The target is the DRBM domain of ribonuclease 3 from Lactococcus lactis subsp. lactis.

Target sequence: DYKTELQEVLQIGGETTISYKILKEEGPAHDRSFVAAVFNNGKELGRGLGKSKKVAEQKAAENAIKGQNH

Starting antibody Fv, numbered sequentially along each chain: VH: QLQLQESGPGLVKPSETLTLTCTVSGGSLLLIRYQWVWIRQPPGKGLEWIGHIYYNLTTFYNPSLKSRVTVSVDTSKNQFSLKLNSVAATDTALYYCARLFVGISFAAFDIWGQGTLVTVSS VL: QSALTQPASVSGSPGQSITISCTGTSSDIRSFDYVSWYQQHPGKAPELMIYKVSTRHSGVSDRFSGSKSGNTASLTISGLQAEDEADYYCSSRTRSRTYVFGGGTKLTVL

Co-folded model of the target and the binder:
């Protein structure tokens, strides 16, 4: 679970305020795509794309951990 | 393949400042999953963690050394450095840089440099 | 008092199993979940063998295994071979987010 891993790794460095935001939603209501971003202390760490908000957030956390951000 | 290489003087006079640099090749320094570490080993003795620096430049130091030690990063050169002030003979050691790989409920020094011997002598 | 205590030396014969202990105090070590083990041959840098108590690092023989009980972690080497002769160190994260190594154990293969 990349969201859990990201939280643990970030907390090693001290106080953290981790938040996820949905930056974009597109497509018809039954087939939407979501772009999520994850932030720590207001700084964006990564973004992810998914077919649900949860999947997009997990992908954002994965990209932040692996350093695969755009 | 990621590699670490220590560089710096082999001989330092007492009371002076020791500065060592670790060059990281094959990977980036500012990755959340990794911390960058200095560890030393006096001749014939065990390993001693000196300190490390996190992706956000937060540092953690061995309490016995923290008044004299600074770890820093130069991202333009993909390097991190150790500065140890006011050295004495007891600071003579083989100095290693290493990568600390961190995940859910674990941390491990998974990549080490070759080590560089530093002798403190007049 | 040392944060992590290891025996200074252990020995065994080829084919035998040996165990190296690593004992900490609960006041210094929150959980032994962060225990990792390193092998160091003479003149060489340490190499990661085991992390997360019992997870073998890539390329490490299944003759090496790790475990913990209470405030003691153990490294077990089965089928002892001459090349296992080395110094072995445990390491763990402290409650203050720093790291410590045990004093090291010299393994002699007789």
């Amino acid at each position: 679970d990349y969201k859990t891993e990201l939280q643990e790794v970030l907390q090693i460095g001290g106080e953290t305020t981790i938040s996820y935001k949905i930056l974009k939603e597109e497509g018809p209501a039954h087939d939407r795509s979501f772009v999520a971003a994850v932030f720590n202390n207001g700084k964006e760490l990564g973004r992810g794309l998914g077919k649900s908000k949860k999947v997009a957030e997990q992908k954002a956390a994965e990209n932040a951990i692996k350093g695969q951000n755009h | 393949q990621l590699q670490l290489q220590e560089s710096g003087p082999g001989l330092v006079k007492p009371s002076e400042t020791l500065t060592l640099t670790c060059t990281v090749s094959g990977g980036s320094l500012l990755l959340i999953r990794y911390q960058w570490v200095w560890i030393r080993q006096p001749p014939g003795k065990g390993l001693e963690w000196i300190g490390h620096i996190y992706y956000n430049l937060t540092t953690f130091y061995n309490p016995s050394l923290k008044s004299r030690v600074t770890v820093s990063v130069d991202t333009s050169k993909n390097q991190f450095s150790l500065k140890l002030n006011s050295v004495a003979a007891t600071d003579t050691a083989l100095y290693y840089c290493a990568r600390l790989f961190v995940g859910i409920s674990f941390a491990a020094f998974d990549i080490w440099g070759q080590g560089t011997l530093v002798t403190v002598s007049s | 008092q040392s944060a992590l205590t290891q025996p200074a030396s252990v020995s065994g014969s080829p084919g035998q199993s040996i165990t190296i202990s690593c004992t900490g105090t609960s006041s210094d070590i929150r959980s032994f979940d962060y225990v990792s083990w390193y092998q160091q041959h003479p003149g060489k840098a340490p190499e990661l063998m085991i992390y997360k108590v019992s997870t073998r690092h890539s390329g490490v023989s299944d003759r090496f295994s790790g475990s913990k009980s209470g405030n003691t972690a153990s490294l077990t080497i089965s089928g002892l071979q001459a090349e296992d002769e080395a110094d072995y160190y445990c390491s763990s994260r402290t409650r203050s987010r720093t790291y410590v190594f045990g004093g090291g154990t010299k393994l002699t293969v007789l």

All structures and binding changes here are computed predictions, not measurements.

The first mutant combines heavy p.Ile32Val in CDR-H1 with heavy p.Tyr54Phe in CDR-H2. The starting design cannot be placed reliably on the target, so neither old residue has assignable contacts. Predicted affinity class: unaltered. The pose stays uncertain after these small trims, and the start remains the working design.

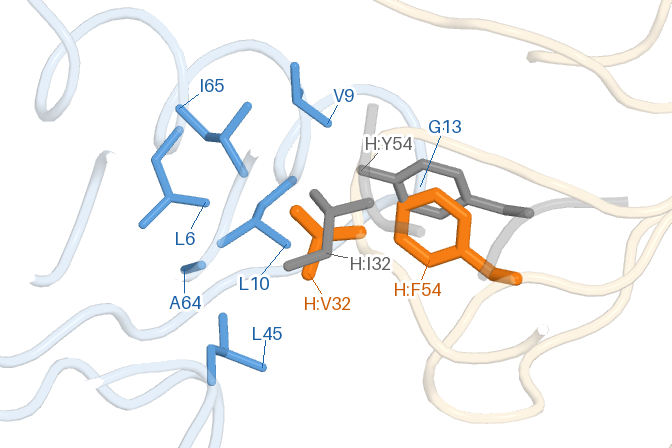
Heavy p.Ile32Val and p.Tyr54Phe, with old side chains gray, new ones orange, and target residues including Leu6, Val9, Leu10 and Gly13 blue. Each close-up shows one of several predicted models, with close polar atoms joined by dashes; only those that persist from model to model count as bonds in the text.

Next come heavy p.Arg33Ser in CDR-H1 and light p.Arg93Leu in CDR-L3, removing two positive charges whose partners are unknown. The predicted outcome is a loss of binding. There is still no trustworthy pose to explain why, and the pair is dropped.

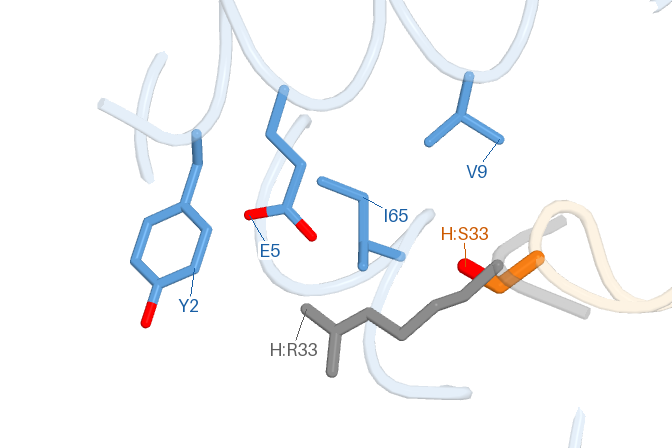
Heavy p.Arg33Ser with target Tyr2, Glu5, Val9 and Ile65.

Heavy p.Leu31Ser and p.Ile32Tyr exchange two aliphatic CDR-H1 residues, again without defined contacts, for a small polar one and an aromatic one. If both are introduced, the computed verdict for binding is impairment. This complex is also too uncertain to offer a reason.

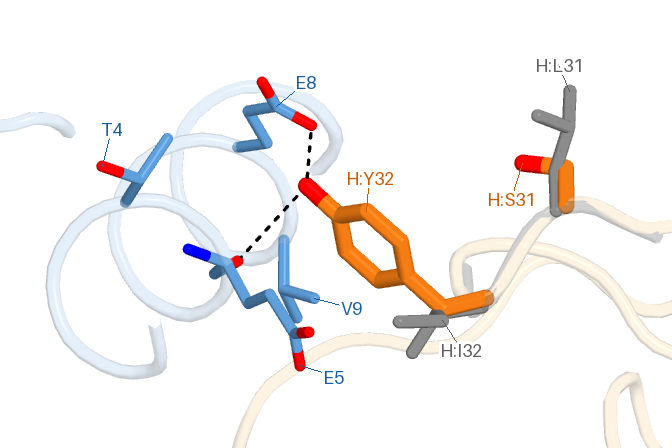
Heavy p.Leu31Ser and p.Ile32Tyr, with the old binder laid onto the new pose beside target Thr4, Glu5, Glu8 and Val9.

Light p.Arg93Leu is now made alone, still on the unplaced starting design. Predicted affinity class: greatly improved. This becomes the working design, and it has a pose worth interpreting. Light Leu93 makes no consistent target contact here, so the contacts don't explain the gain; perhaps the long, charged arginine hinders docking against a hydrophobic surface. The same replacement fares worse alongside heavy p.Arg33Ser, which suggests that heavy Arg33 matters.

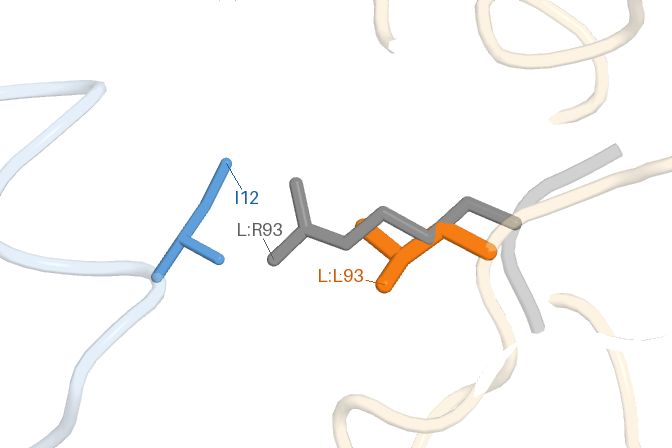
Light p.Arg93Leu with target Ile12.

Heavy p.Tyr55Phe in CDR-H2 is paired with heavy p.Val102Leu in CDR-H3. The tyrosine lies against target Leu10 and Leu45 and hydrogen-bonds to target Asn40, while the valine rests on target Val9 and Ile12. The modelled outcome is no real change in binding. The phenylalanine retains only target Leu10, and the leucine keeps both of the valine's partners. The effects could be small or could cancel, and the working design stays as it is.

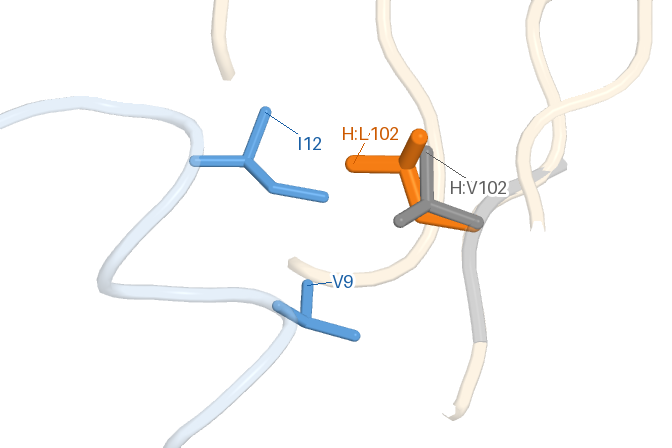
Heavy p.Val102Leu with target Val9 and Ile12.

Heavy p.Phe60Leu removes a CDR-H2 ring that sits against target Gly13. With this replacement, the expected verdict for binding is no change. The leucine has no lasting contact with the target, so the ring's contact probably contributes little. Heavy Phe60 stays in the working design.

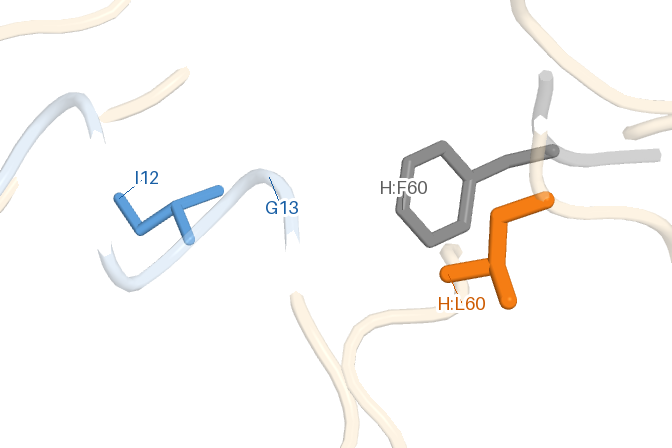
Heavy p.Phe60Leu with target Ile12 and Gly13.

Another mutant joins heavy p.Tyr54Phe to heavy p.Val102Leu. The tyrosine hydrogen-bonds to the backbone of target Val9 and Leu10 and leans on target Gly13; the valine touches target Val9 and Ile12. Predicted affinity class: improved, and both replacements are carried forward. Heavy Phe54 packs against target Leu10 and Gly13, and heavy Leu102 covers the same pair as the valine. Elsewhere, heavy Phe60 picks up target Gly14, and heavy Ile32 lets go of target Val9. A better nonpolar fit along the helix may outweigh the lost hydrogen bonds, but neither replacement is tested alone, so the credit goes to the pair.

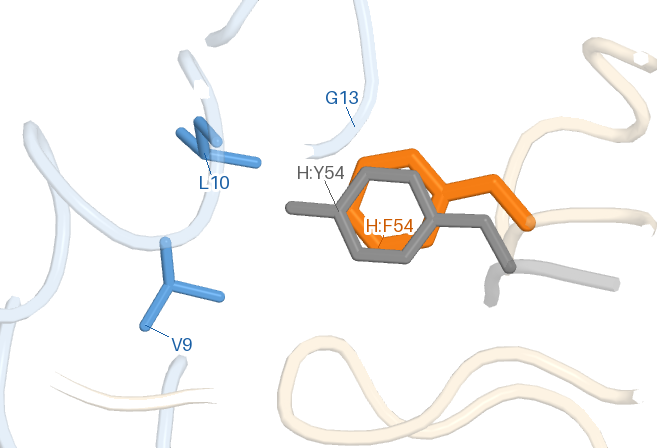
Heavy p.Tyr54Phe with target Val9, Leu10 and Gly13.

Heavy p.Ile32Pro changes a residue nestled in the hydrophobic patch formed by target Leu6, Leu10, Leu45 and Ala64. The predicted outcome is a loss of binding. Proline only grazes that area, and although heavy Phe54 gains target Val9, heavy Phe60 loses target Gly14. The compact ring probably cannot fill the space as isoleucine does, and it may also constrain the loop.

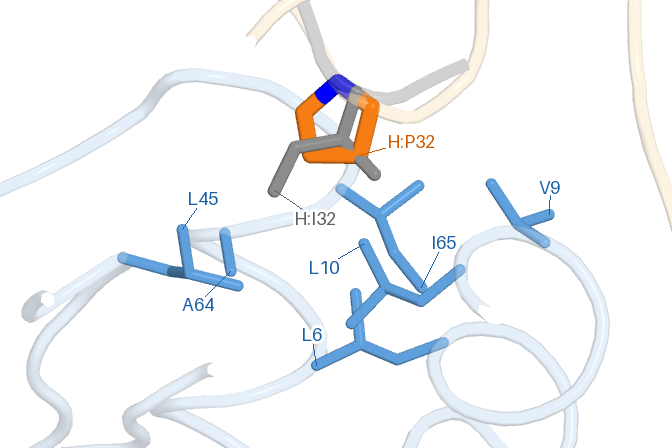
Heavy p.Ile32Pro with target Leu6, Val9, Leu10, Leu45, Ala64 and Ile65.

Heavy p.Tyr55Phe now comes with light p.Arg97Gly in CDR-L3. The tyrosine engages target Leu10, Leu45 and Asn40; the arginine hydrogen-bonds to the backbone of target Gln11 and Gly14 and lies against the latter. If both are introduced, the computed verdict for binding is severe impairment. The phenylalanine keeps both leucines but has no hydroxyl for Asn40, and the glycine makes no stable contact. Heavy Ile32 also shifts from target Leu10 to Val9. Since heavy Phe55 is tolerated in the earlier pairing, I suspect the lost CDR-L3 hold on the end of the helix, though this mutant cannot separate the two.

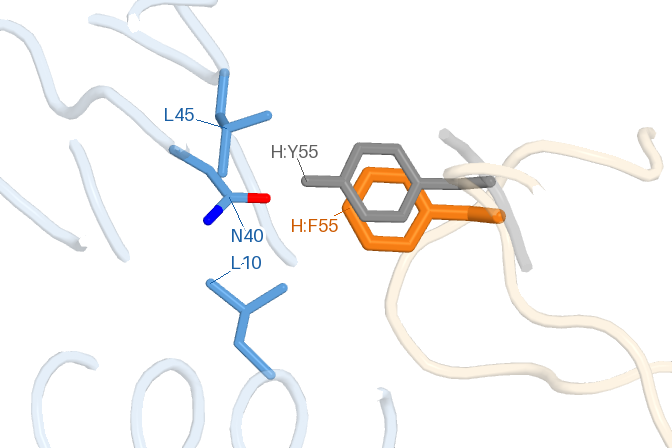
Heavy p.Tyr55Phe with target Leu10, Asn40 and Leu45.

Heavy p.Ile32Leu moves the branch point of the side chain that touches target Leu6, Leu10, Leu45 and Ala64. Predicted affinity class: compromised. The new residue reaches only target Ala64 and Ile65. Heavy Tyr55 also loses its bond to target Asn40, and light Leu93 loses a contact it has with target Ile12 in the working design. As the two isomers are equal in size, this patch appears to be sensitive to shape.

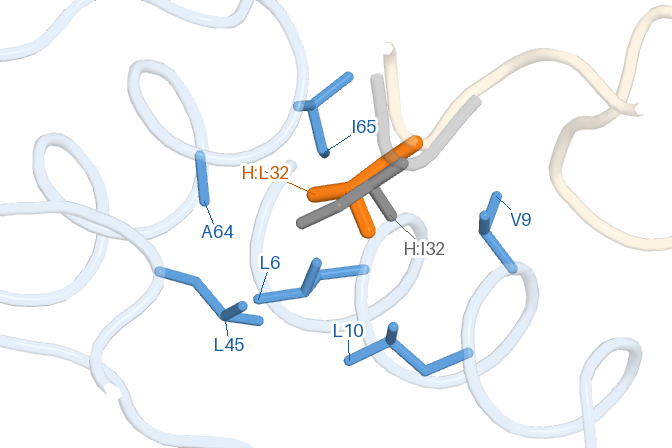
Heavy p.Ile32Leu with target Leu6, Val9, Leu10, Leu45, Ala64 and Ile65.

Heavy p.Phe54Ile and p.Tyr55Ile replace adjacent CDR-H2 rings, the first touching target Leu10 and Gly13, the second target Leu10, Leu45 and Asn40. The modelled outcome is a large loss of binding. Heavy Ile54 holds only target Gly13, heavy Ile55 finds no regular partner, and heavy Phe60 comes off target Gly14. The shorter, beta-branched side chains likely lack the reach to cover the target's leucines.

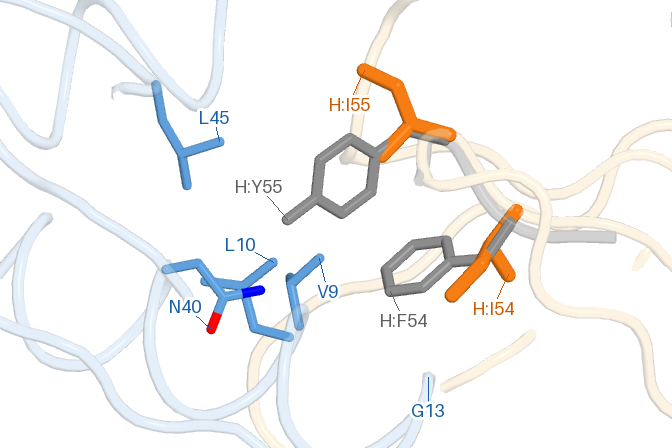
Heavy p.Phe54Ile and p.Tyr55Ile with target Val9, Leu10, Gly13, Asn40 and Leu45.

The next mutant carries heavy p.Gly103Trp in CDR-H3 and light p.Tyr99Trp in CDR-L3. The glycine just brushes target Val9 and Ile12, and the tyrosine skims target Ile12. With both tryptophans in, the expected verdict for binding is severe impairment. The antibody can no longer be placed with confidence. Crowding is a plausible cause, since a faint contact need not mean spare room, but either replacement could be responsible.

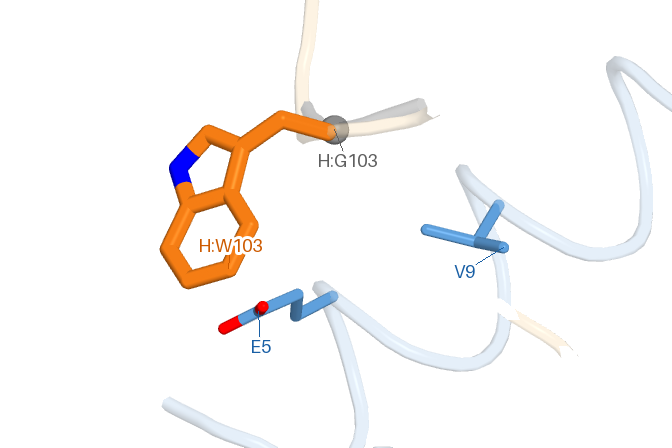
Heavy p.Gly103Trp with target Glu5 and Val9.

Heavy p.Gly103Asp changes only that glycine beside target Val9 and Ile12. Predicted affinity class: badly compromised. Again no reliable pose emerges. The position may have no space for a side chain, or may need a backbone conformation that favors glycine. A carboxylate could also be unwelcome near target Glu5.

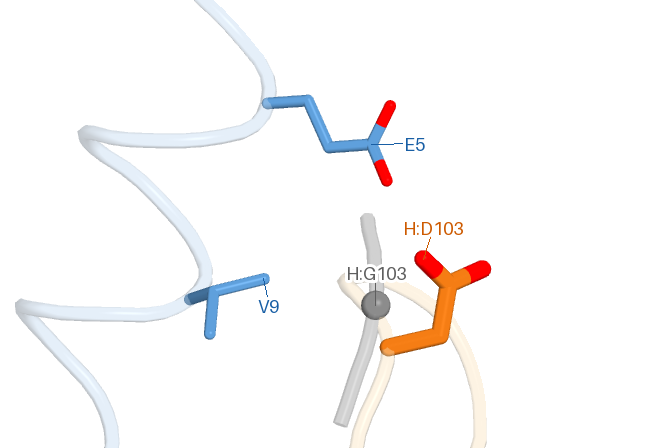
Heavy p.Gly103Asp with target Glu5 and Val9.

Heavy p.Phe60Asn and p.Phe106Thr put small polar residues in place of two rings. The first ring rests on target Gly14, and the second, in CDR-H3, hardly reaches target Ile12. The predicted outcome is a gain in binding, and both replacements enter the working design. The asparagine has no persistent contact and the threonine is as marginal as its predecessor, so direct contacts don't account for the gain. Shedding peripheral bulk might let the loops settle better, but the contribution of each replacement is unknown.

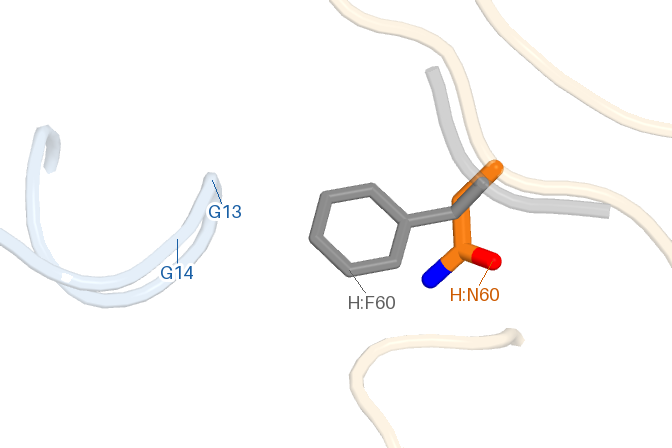
Heavy p.Phe60Asn with target Gly13 and Gly14.

Heavy p.Ser105Lys in CDR-H3 is combined with light p.Arg97Ser. The backbone of heavy Ser105 hydrogen-bonds to target Glu8, while light Arg97 now bonds to the backbone of target Gln11 and Ile12 and lies across target Ile12 and Gly14. If both are introduced, the computed verdict for binding is no change. The lysine only glances off Glu8, but light Ser97 keeps the bond to Ile12, and light Arg30 takes up the one to Gln11. That substitute bonding may be why this mutant holds up where the one with light Gly97 does not. The working design is unchanged.

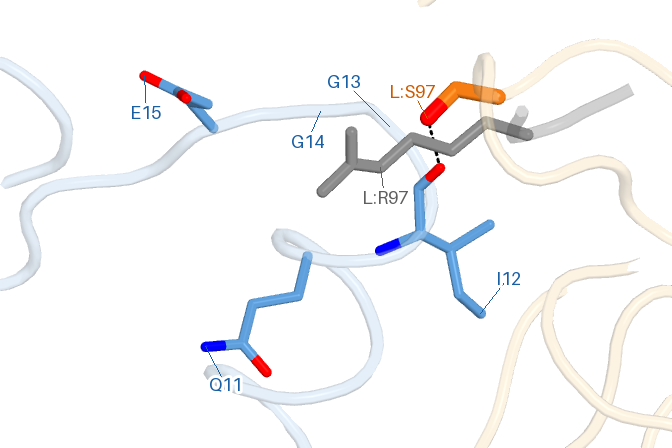
Light p.Arg97Ser with target Gln11, Ile12, Gly13, Gly14 and Glu15.

Heavy p.Tyr55Val replaces the ring that covers target Leu10 and Leu45 and bonds to target Asn40. Predicted affinity class: strongly compromised. The valine has no dependable contact, and heavy Ile32 loses target Leu6 and Leu10 as well. A new hydrogen bond from light Tyr34 to target Glu8 does not make up for this. Taken with the isoleucine and phenylalanine mutants here, it suggests that the ring matters more than its hydroxyl.

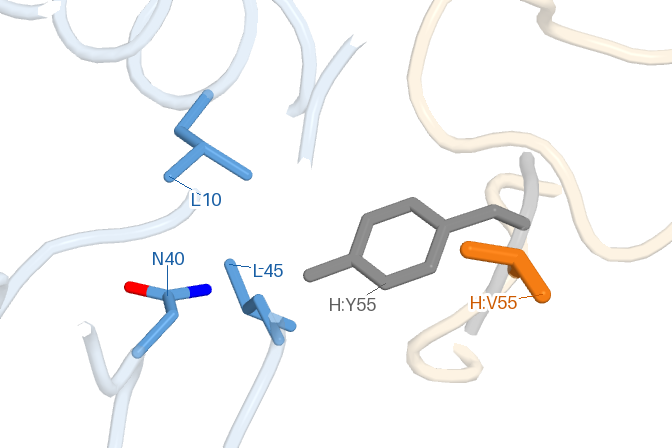
Heavy p.Tyr55Val with target Leu10, Asn40 and Leu45.

Heavy p.Ile32Val takes one carbon off the side chain seated among target Leu6, Leu10, Leu45 and Ala64. The modelled outcome is no real change in binding. Valine keeps target Leu10 and Leu45 and trades the other two for target Val9 and Ile65. It shares isoleucine's beta branch, which may be why it is tolerated where leucine and proline are not. The working design keeps isoleucine.

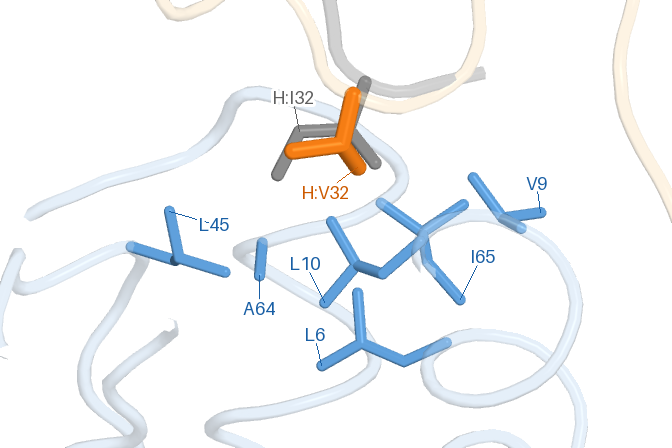
Heavy p.Ile32Val with target Leu6, Val9, Leu10, Leu45, Ala64 and Ile65.

The best design overall carries heavy p.Tyr54Phe, p.Phe60Asn, p.Val102Leu and p.Phe106Thr, plus light p.Arg93Leu. Its interface is confidently modelled, and its predicted binding is far better than that of the start.

Its sequence is: VH: QLQLQESGPGLVKPSETLTLTCTVSGGSLLLIRYQWVWIRQPPGKGLEWIGHIFYNLTTNYNPSLKSRVTVSVDTSKNQFSLKLNSVAATDTALYYCARLFLGISTAAFDIWGQGTLVTVSS VL: QSALTQPASVSGSPGQSITISCTGTSSDIRSFDYVSWYQQHPGKAPELMIYKVSTRHSGVSDRFSGSKSGNTASLTISGLQAEDEADYYCSSLTRSRTYVFGGGTKLTVL

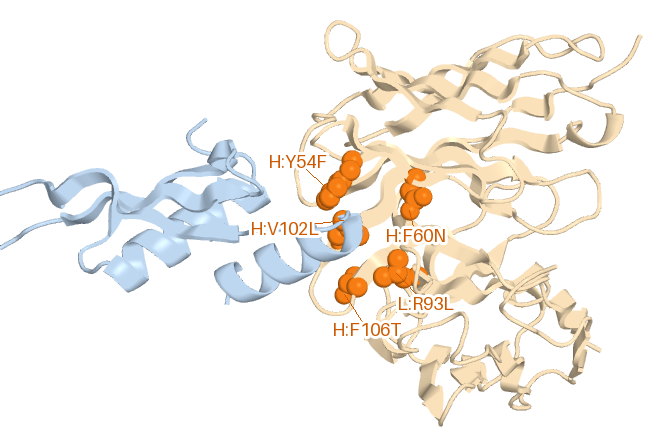
The whole final complex, with the target pale blue, the binder pale orange, and side chains that differ from the start as orange spheres.

Against this target, the predictions favor well-fitted nonpolar side chains over the helix bearing Leu6, Val9, Leu10 and Ile12 and over the neighboring Leu45. That means a beta-branched isoleucine or valine at heavy 32 and an aromatic ring at heavy 55, where tyrosine adds a bond to target Asn40. Heavy Phe54 and Leu102 are favored as a pair. Light 93 does much better as leucine than as arginine, and in the best design it joins light Tyr34 against target Ile12.

Around that patch, the favored design makes polar contacts. Heavy Arg33 forms a salt bridge with target Glu5 and leans on target Ile65, heavy Ile104 lies along target Glu5 and Glu8, and the backbone of heavy Ser105 bonds to target Glu8. Light Arg97 holds the target backbone at the end of the helix, although serine there appears workable with help from light Arg30. Small polar residues at heavy 60 and 106, taken together, are preferred to phenylalanines.

The predictions argue against leucine or proline at heavy 32, short aliphatic residues at heavy 55, serine at heavy 33, and light Gly97 combined with heavy Phe55. They also favor keeping heavy Gly103, despite how little of the target it touches.